Shaping a minibinder against a bacterial polyketide cyclase

The target is a bacterial polyketide cyclase. Its site combines strands and loops rich in hydrophobic side chains with an aromatic patch at the start of a helix.

Target sequence: MLEERAHVAAPASVAWSLLTDTQTWPRWGPSVRGVDTPSRFIGAGVRGRVQTAIGLWLPFEVDDWEPGAYWHWRVGGVAATGHRVNPLDATSCEVVLTMPAWAPFYRPVCRVAIDRIARLAAVQTAARRH

Starting minibinder, 76 residues: MSKKITKAEEKWVFDNLIRFSNKSLPGKDRLIRRMIEFLKKEYEALSEENKQKMYKFLREMVLAEMEINAKREAEQ

In silico complex, binder last:
């Protein structure tokens, strides 16, 4: 598995909300154009469809779920990305995105995604303090 | 039975990726061509083991689109 990591100036719960709220995925996932799910937030065993950057739809299933900490999915029937949030303190966390070793070209996609997650989480945290 | 992916199988998957992408994103032919050519280059650069994994993923994408299109036609 390949990884990208980022320090996030936000509580772990804020980062977790972004990772699990399907309405936010097109805002931070550059390979995601759209999402079709039965529920706004994903959870253990949730199935849906995701629209890729080339417009094609793929079925997905959440196949590993650790509430508040980690989830992984299968997309098009193959193991895809993993998403972890590690609390550092009350106001910061680390986000880790993992991807299959056979897809090294996906690494820049994950880098962009994780930087966007960090920015969105920090902005959201600052707004809540007002 | 051969474990290698044939040139015909490779052609089939990339041709169908283009076909279904053009259908899904009309008017974006240039973007789609560039993205598919990038995918072809990355695929060709992989080891044989990793080509098998990438091919499987691309094939599942094509098959999923074929299923979607078949359901739409049945509802019309």
């Amino acid at each position: 598995m390949l990884e990208e990591r980022a320090h996030v100036a936000a509580p772990a719960s804020v980062a977790w909300s972004l990772l699990t709220d399907t309405q936010t995925w097109p805002r931070w996932g550059p390979s995601v154009r759209g999402v079709d799910t039965p529920s706004r937030f994903i959870g253990a065993g949730v199935r849906g469809r995701v629209q890729t950057a080339i417009g094609l739809w793929l079925p997905f299933e959440v196949d590993d779920w650790e509430p508040g900490a980690y989830w992984h999915w299968r997309v098009g029937g193959v193991a895809a990305t993993g998403h972890r949030v590690n609390p550092l303190d009350a106001t910061s966390c680390e986000v880790v995105l993992t991807m299959p070793a056979w897809a090294p070209f996906y690494r820049p996609v994950c880098r962009v995604a994780i930087d966007r997650i960090a920015r969105l989480a920090a902005v959201q945290t600052a707004a809540r303090r007002h | 039975m051969s474990k290698k992916i044939t040139k015909a199988e490779e052609k089939w998957v990339f041709d169908n990726l283009i076909r279904f992408s053009n259908k899904s994103l009309p008017g974006k032919d240039r973007l789609i061509r560039r993205m598919i050519e990038f995918l072809k280059k990355e695929y060709e650069a992989l080891s044989e083991e990793n080509k098998q994994k990438m091919y499987k993923f691309l094939r599942e994408m094509v098959l999923a689109e074929m299923e979607i299109n078949a359901k739409r036609e049945a509802e019309q």

Nothing here has been tested at the bench: the structures and all effects on binding are computed predictions.

The binder has three helices. At the start, helix 1 lies against target I54 and G55, helix 2 meets target A53, I54 and F105, and helix 3 runs from target W102 past target L58 and L56. Each mutant is compared with the parent sequence, meaning the best design so far. Residues belong to the binder unless marked as the target's.

1. Problem: K28→I would impair recognition of the target. True? Solution: True, predicted recognition falls sharply. K28 sits in the loop after helix 1 and only grazes target R33. With isoleucine there, the binder has no reliable modelled placement. So faint a contact does not explain the loss, though the loop may need a flexible, polar side chain. K28 stays.

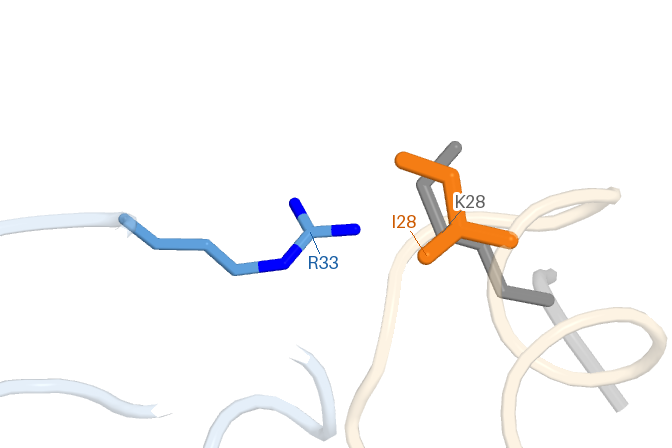
K28→I near target R33, with the mutant overlaid on the parent's pose, the old side chain gray, the new one orange and the target blue. These views use one predicted model apiece and draw its polar contacts as dashes; only those that persist from model to model count as bonds in the text.

2. Problem: Is E42→M a gain, a loss or neutral for binding? Solution: A predicted loss. E42, on helix 2, rests against target F105. Methionine might seem a natural partner for an aromatic ring, but this mutant settles into no dependable pose, leaving no new contacts to interpret. The parent sequence is unchanged.

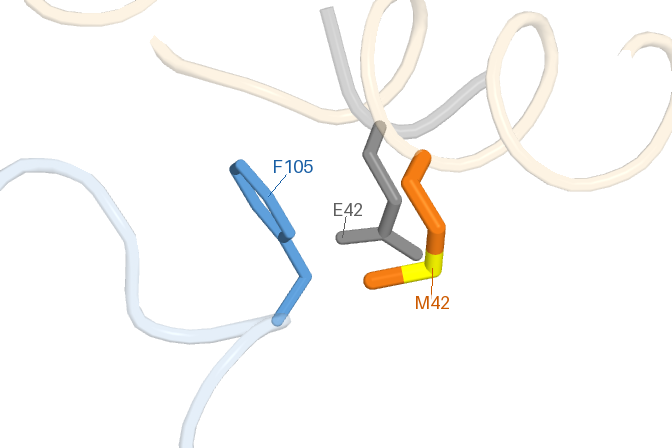
E42→M beside target F105.

3. Problem: Is E42→S bad news for binding? Solution: No, good news: predicted binding rises. Serine keeps the contact with target F105, and F20 on helix 1 now meets target L56. Since serine beats both glutamate and methionine, a short side chain may fit better beside the ring. E42→S is carried forward.

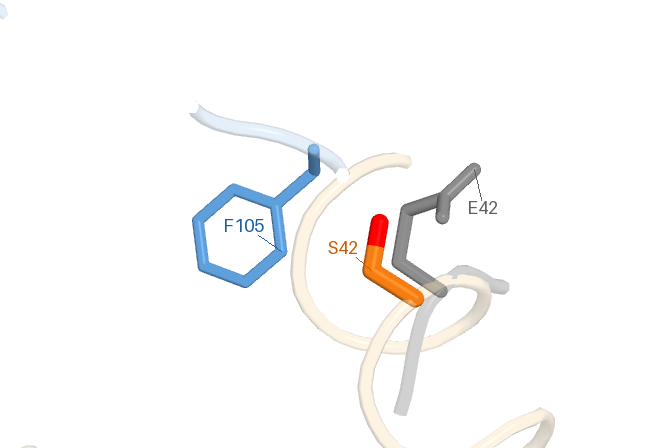
E42→S beside target F105.

4. Problem: Is the N50→E mutant worse at binding than the parent sequence? Solution: Yes, it is predicted to be worse. This helix 3 position lies against target W102 as either asparagine or glutamate, so the contacts do not explain the drop. A negative charge may be unwelcome next to the tryptophan. N50 stays.

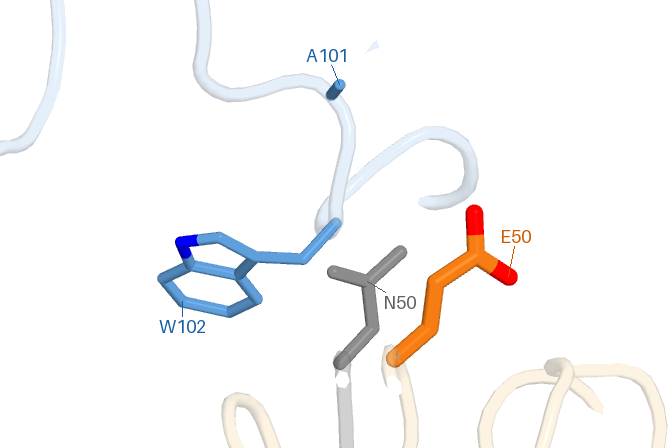
N50→E with target A101 and W102.

5. Problem: M35→I with K53→Q: good idea or bad idea? Solution: Good idea, as predicted affinity rises greatly. Position 35 on helix 2 still touches target A53 and I54, and position 53 on helix 3 still touches target W102. Meanwhile, I36 leaves target I54, and E65 loses its hydrogen bond to the backbone of target W57. The contacts offer no clear cause. A stiffer side chain at 35 or the removal of charge at 53 could help, but neither is isolated. Both substitutions join the parent sequence.

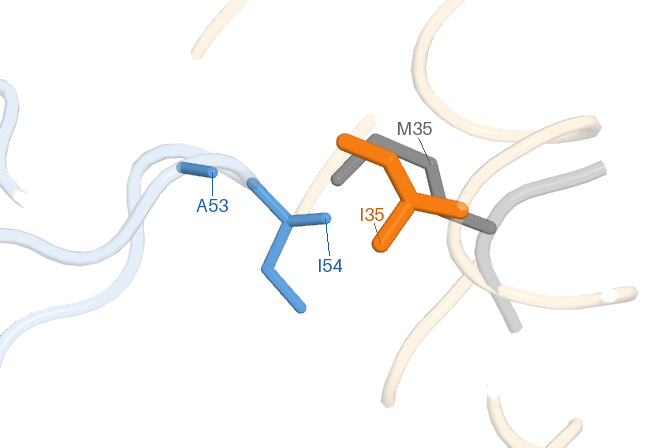
M35→I with target A53 and I54.

6. Problem: Would you expect L17→F to help the binder engage the target? Solution: No, it is predicted to hinder engagement severely. L17 on helix 1 only brushes target I54 and L56. Phenylalanine presses against both, but F20 loses target L56, K56 loses target V78, and F57 loses target L58. The ring seems to win its own contacts by crowding the surrounding interface. L17 stays.

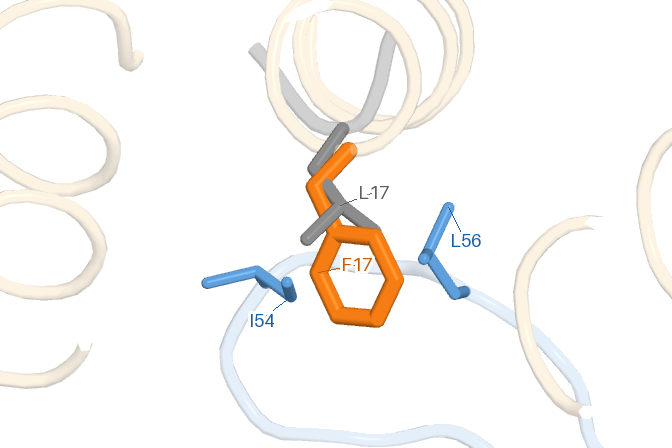
L17→F with target I54 and L56.

7. Problem: F20→W with N50→V would impair recognition. True? Solution: True, and the predicted damage is large. Tryptophan at 20 hardly reaches target L56, where phenylalanine sits snugly. Valine at 50 keeps target W102 but cannot make asparagine's hydrogen bond to the backbone of target A101. K56 and F57 also lose target V78 and V75, respectively, although E65 regains its backbone bond. Either substitution could be responsible, and neither is kept.

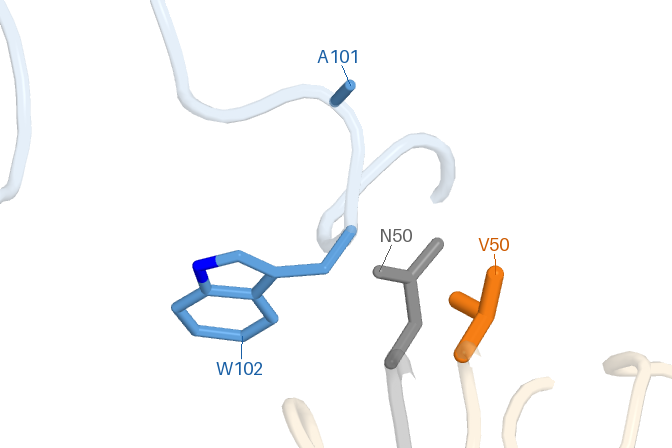
N50→V with target A101 and W102.

8. Problem: Is N50→F with I68→Y a gain, a loss or neutral? Solution: Neutral, by prediction. Phenylalanine gives up the hydrogen bond to target A101 but lies against both that residue and target W102, while L39 picks up target F105. The added packing may offset the missing bond. Position 68, late in helix 3, makes no lasting contact in either form. The parent sequence stands.

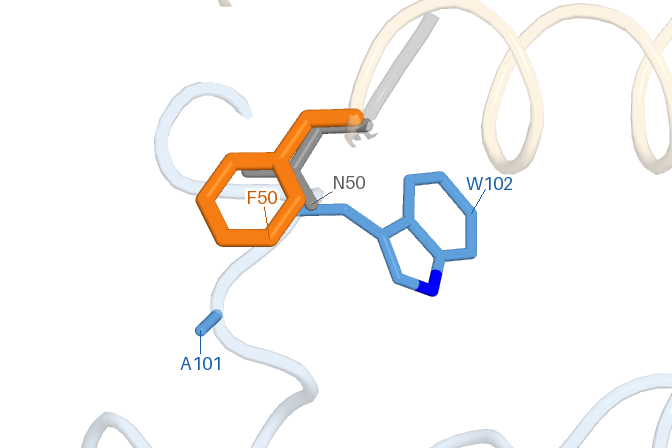
N50→F with target A101 and W102.

9. Problem: Is I35→E with N50→M bad news for binding? Solution: Yes, predicted binding suffers. Glutamate at 35 holds target I54 but lets go of target A53, and methionine at 50 keeps target W102 without the bond to target A101. As in mutant 7, K56 loses target V78 and F57 loses target V75, while E65 regains its backbone bond. Helix 3 may be sitting differently, though the two substitutions cannot be separated here. Both are dropped.

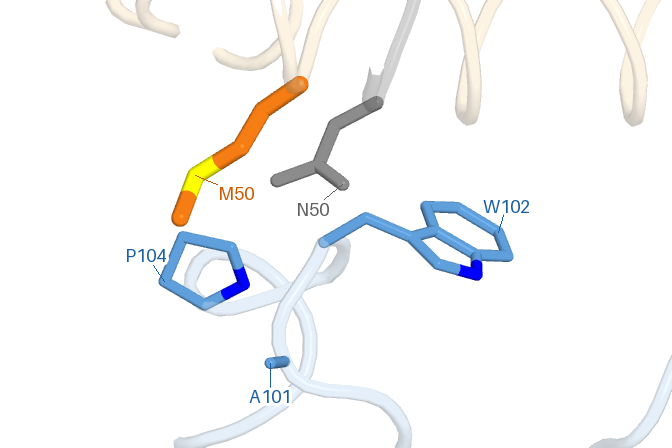
N50→M with target A101, W102 and P104.

10. Problem: Is the E65→Q mutant worse at binding than the parent sequence? Solution: No, the two are predicted to be about equivalent. Glutamine keeps this helix 3 position against target L56 and adds a hydrogen bond to the backbone of target W57. The bond brings no evident benefit, perhaps because it merely replaces one with water. The parent sequence is unchanged.

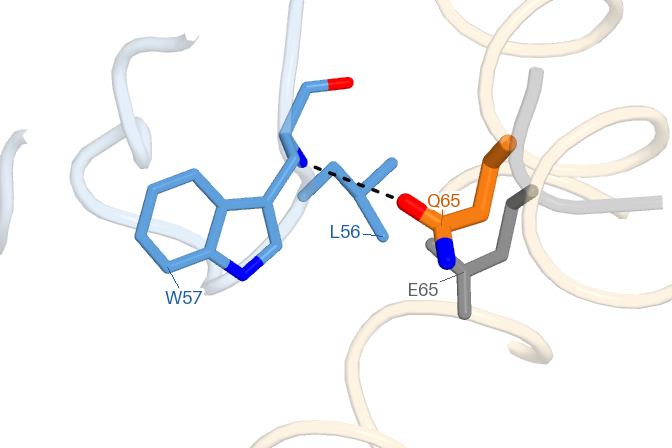
E65→Q with target L56 and W57.

11. Problem: E60→S: good idea or bad idea? Solution: Good idea, since computed affinity rises. Both side chains sit on helix 3 against target G76, so no new contact accounts for the gain. Glycine leaves the target's loop backbone exposed, and a small, neutral serine may fit there more comfortably than a long, charged glutamate. E60→S is carried forward.

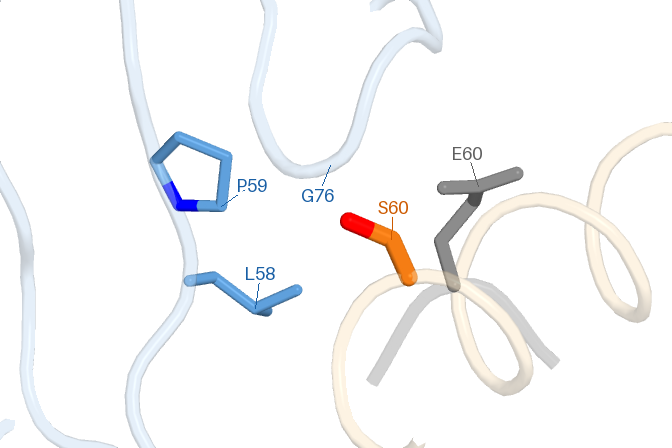
E60→S with target L58, P59 and G76.

12. Problem: Would you expect S24→A to help engagement? Solution: No, modelled engagement seems unaffected. S24, at the end of helix 1, hydrogen bonds to the backbone of target G55. Alanine loses that bond yet still nestles against the glycine, suggesting that the hydroxyl is dispensable. With nothing gained, S24 stays.

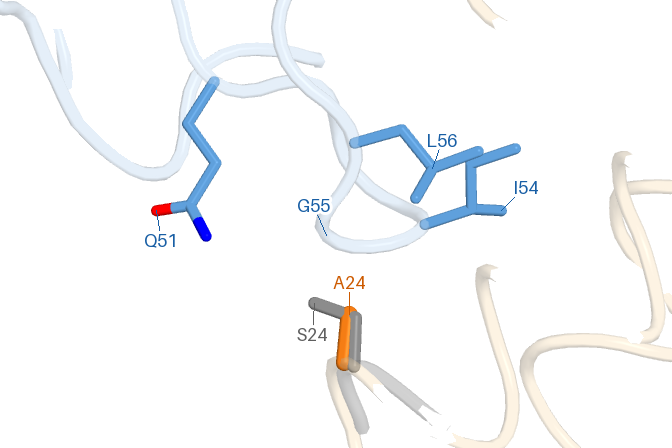
S24→A with target Q51, I54, G55 and L56.

13. Problem: A64→T with E65→Q would impair recognition. True? Solution: Not true; predicted recognition improves. A64 on helix 3 only skims target W57, whereas the larger threonine rests against it, and I68 now reaches the same tryptophan. Q65 stays on target L56. Since E65→Q alone is neutral in an earlier parent, better coverage of the tryptophan is a plausible cause, though A64→T is not tested alone. Both substitutions enter the parent sequence.

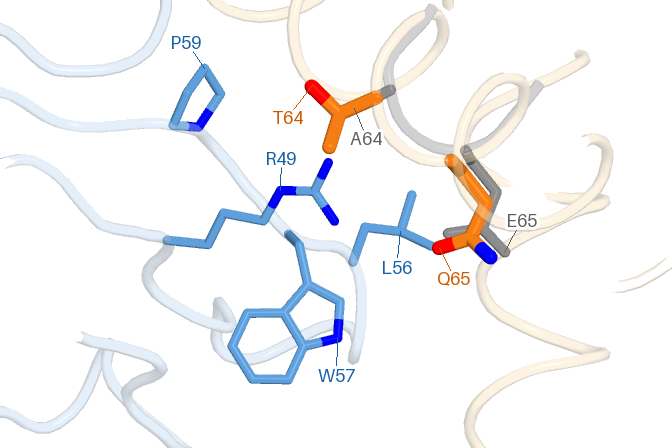
A64→T and E65→Q with target R49, L56, W57 and P59.

14. Problem: Is L17→R with L25→Y a gain, a loss or neutral? Solution: A large predicted loss. In the parent sequence, loop residue L25 covers target R33, I54 and G55, while L17 lightly touches target L56. Neither replacement holds a steady contact. The binder shifts, S21 comes away from target I54, and both S21 and S24 lose their bonds to the target backbone. Charge at 17, bulk at 25 or both may unseat this region. The leucines stay.

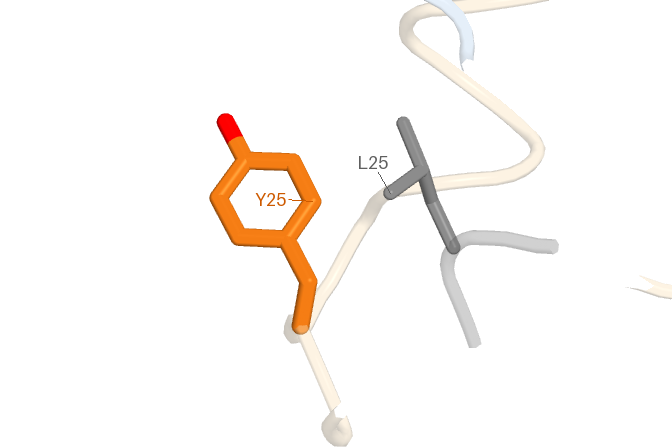
L25→Y with the parent binder overlaid on the mutant's pose and no target residue near enough to draw.

15. Problem: Is I35→K bad news for binding? Solution: No, the prediction is neutral. Lysine touches target A53 and I54 just as isoleucine does. Its hydrocarbon stem can probably supply the packing while its charged tip points into water. The parent sequence keeps I35.

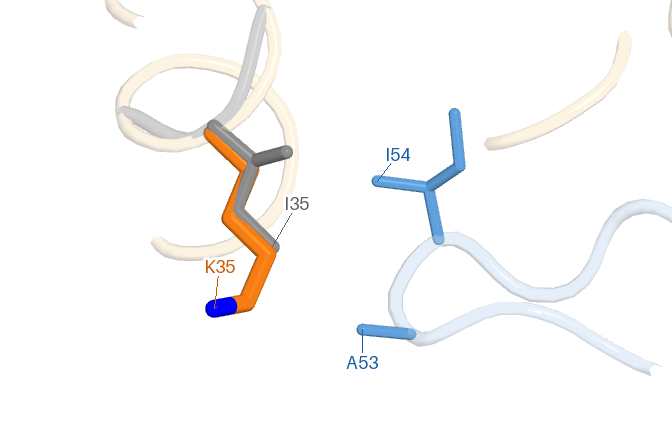
I35→K with target A53 and I54.

16. Problem: Is the mutant with I35→E and F38→I worse than the parent sequence? Solution: No, computed binding is about the same. Glutamate again loses target A53, isoleucine at 38 on helix 2 largely withdraws from target F105, and N50 loses its bond to target A101. In possible compensation, L39 meets target F105 and L46 meets target W102. This hints that N50→M contributes to the loss in mutant 9, although the backgrounds differ. Neither substitution is kept.

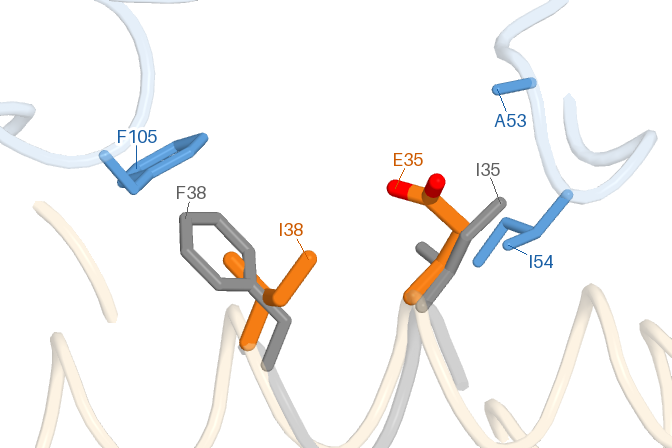
I35→E and F38→I with target A53, I54 and F105.

17. Problem: L17→I with I35→Q: good idea or bad idea? Solution: Neither, really, as predicted binding holds steady. Isoleucine at 17 sits more firmly on target L56, while glutamine at 35 keeps only target I54. N50 loses its backbone bond, and M61 loses target T52 and I54. The effects may cancel, or each may be small. The parent sequence stands.

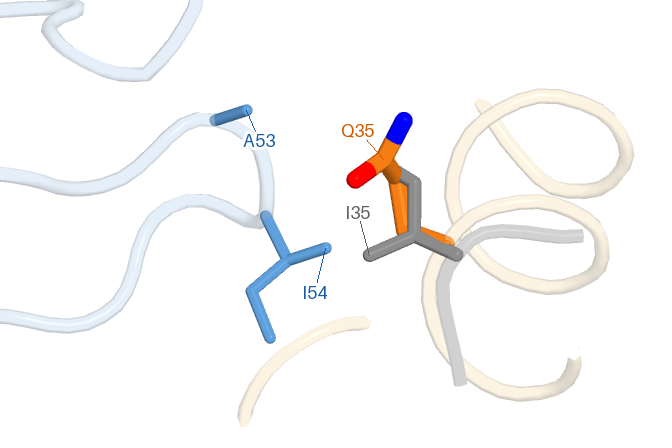
I35→Q with target A53 and I54.

18. Problem: Would you expect S24→Q with F57→W to help engagement? Solution: No, predicted engagement is much the same. Glutamine at 24 touches target G55 without serine's hydrogen bond. On helix 3, tryptophan keeps phenylalanine's contacts with target L58, V75, V78 and W102 and extends to target F105. I36 gains target I54 as M61 loses it. The pocket appears to accept a larger ring, but the pair brings no net benefit and is not kept.

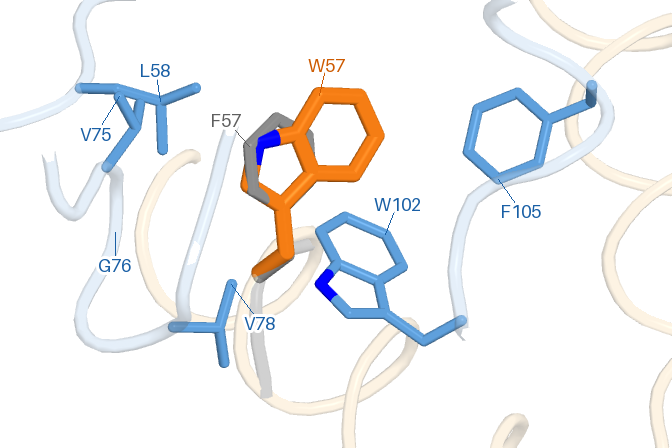
F57→W with target L58, V75, G76, V78, W102 and F105.

The best design overall is mutant 13, which carries M35→I, E42→S, K53→Q, E60→S, A64→T and E65→Q. It is predicted to bind far better than the start, and its interface is modelled with confidence.

Final sequence: MSKKITKAEEKWVFDNLIRFSNKSLPGKDRLIRRIIEFLKKSYEALSEENKQQMYKFLRSMVLTQMEINAKREAEQ

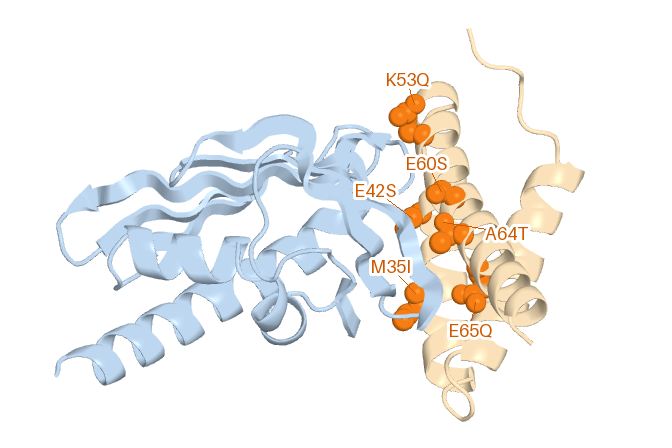
The whole final complex, with the target pale blue, the binder pale orange and side chains that differ from the start as orange spheres.

So what does this target want? The predictions favor a hydrophobic face on helix 3, with M54 against target W102 and F105, an aromatic ring at 57 among target L58, V75, V78 and W102, and M61 across target T52, I54, L56 and L58. F20 and L25 cover the target's I54 to L56 stretch, where S21 bonds to the backbone. The roles of S21, M54 and M61 rest on modelled contacts alone, since none is varied.

Around that core, the predictions favor modest, uncharged side chains: serine at 42 beside target F105, serine at 60 beside target G76, and threonine at 64 on target W57, paired with glutamine at 65. Isoleucine at 35 and glutamine at 53 are favored together, although 35 also tolerates lysine. Nothing tried at 50 beats asparagine, and position 24 can do without its hydrogen bond.

The predictions argue against isoleucine at 28, methionine at 42, glutamate at 50 and phenylalanine at 17, where a medium aliphatic side chain appears to fit best. They also disfavor F20→W with N50→V, I35→E with N50→M, and L17→R with L25→Y. An extra contact or hydrogen bond is no guarantee of better predicted binding, especially when the packing around it gives way.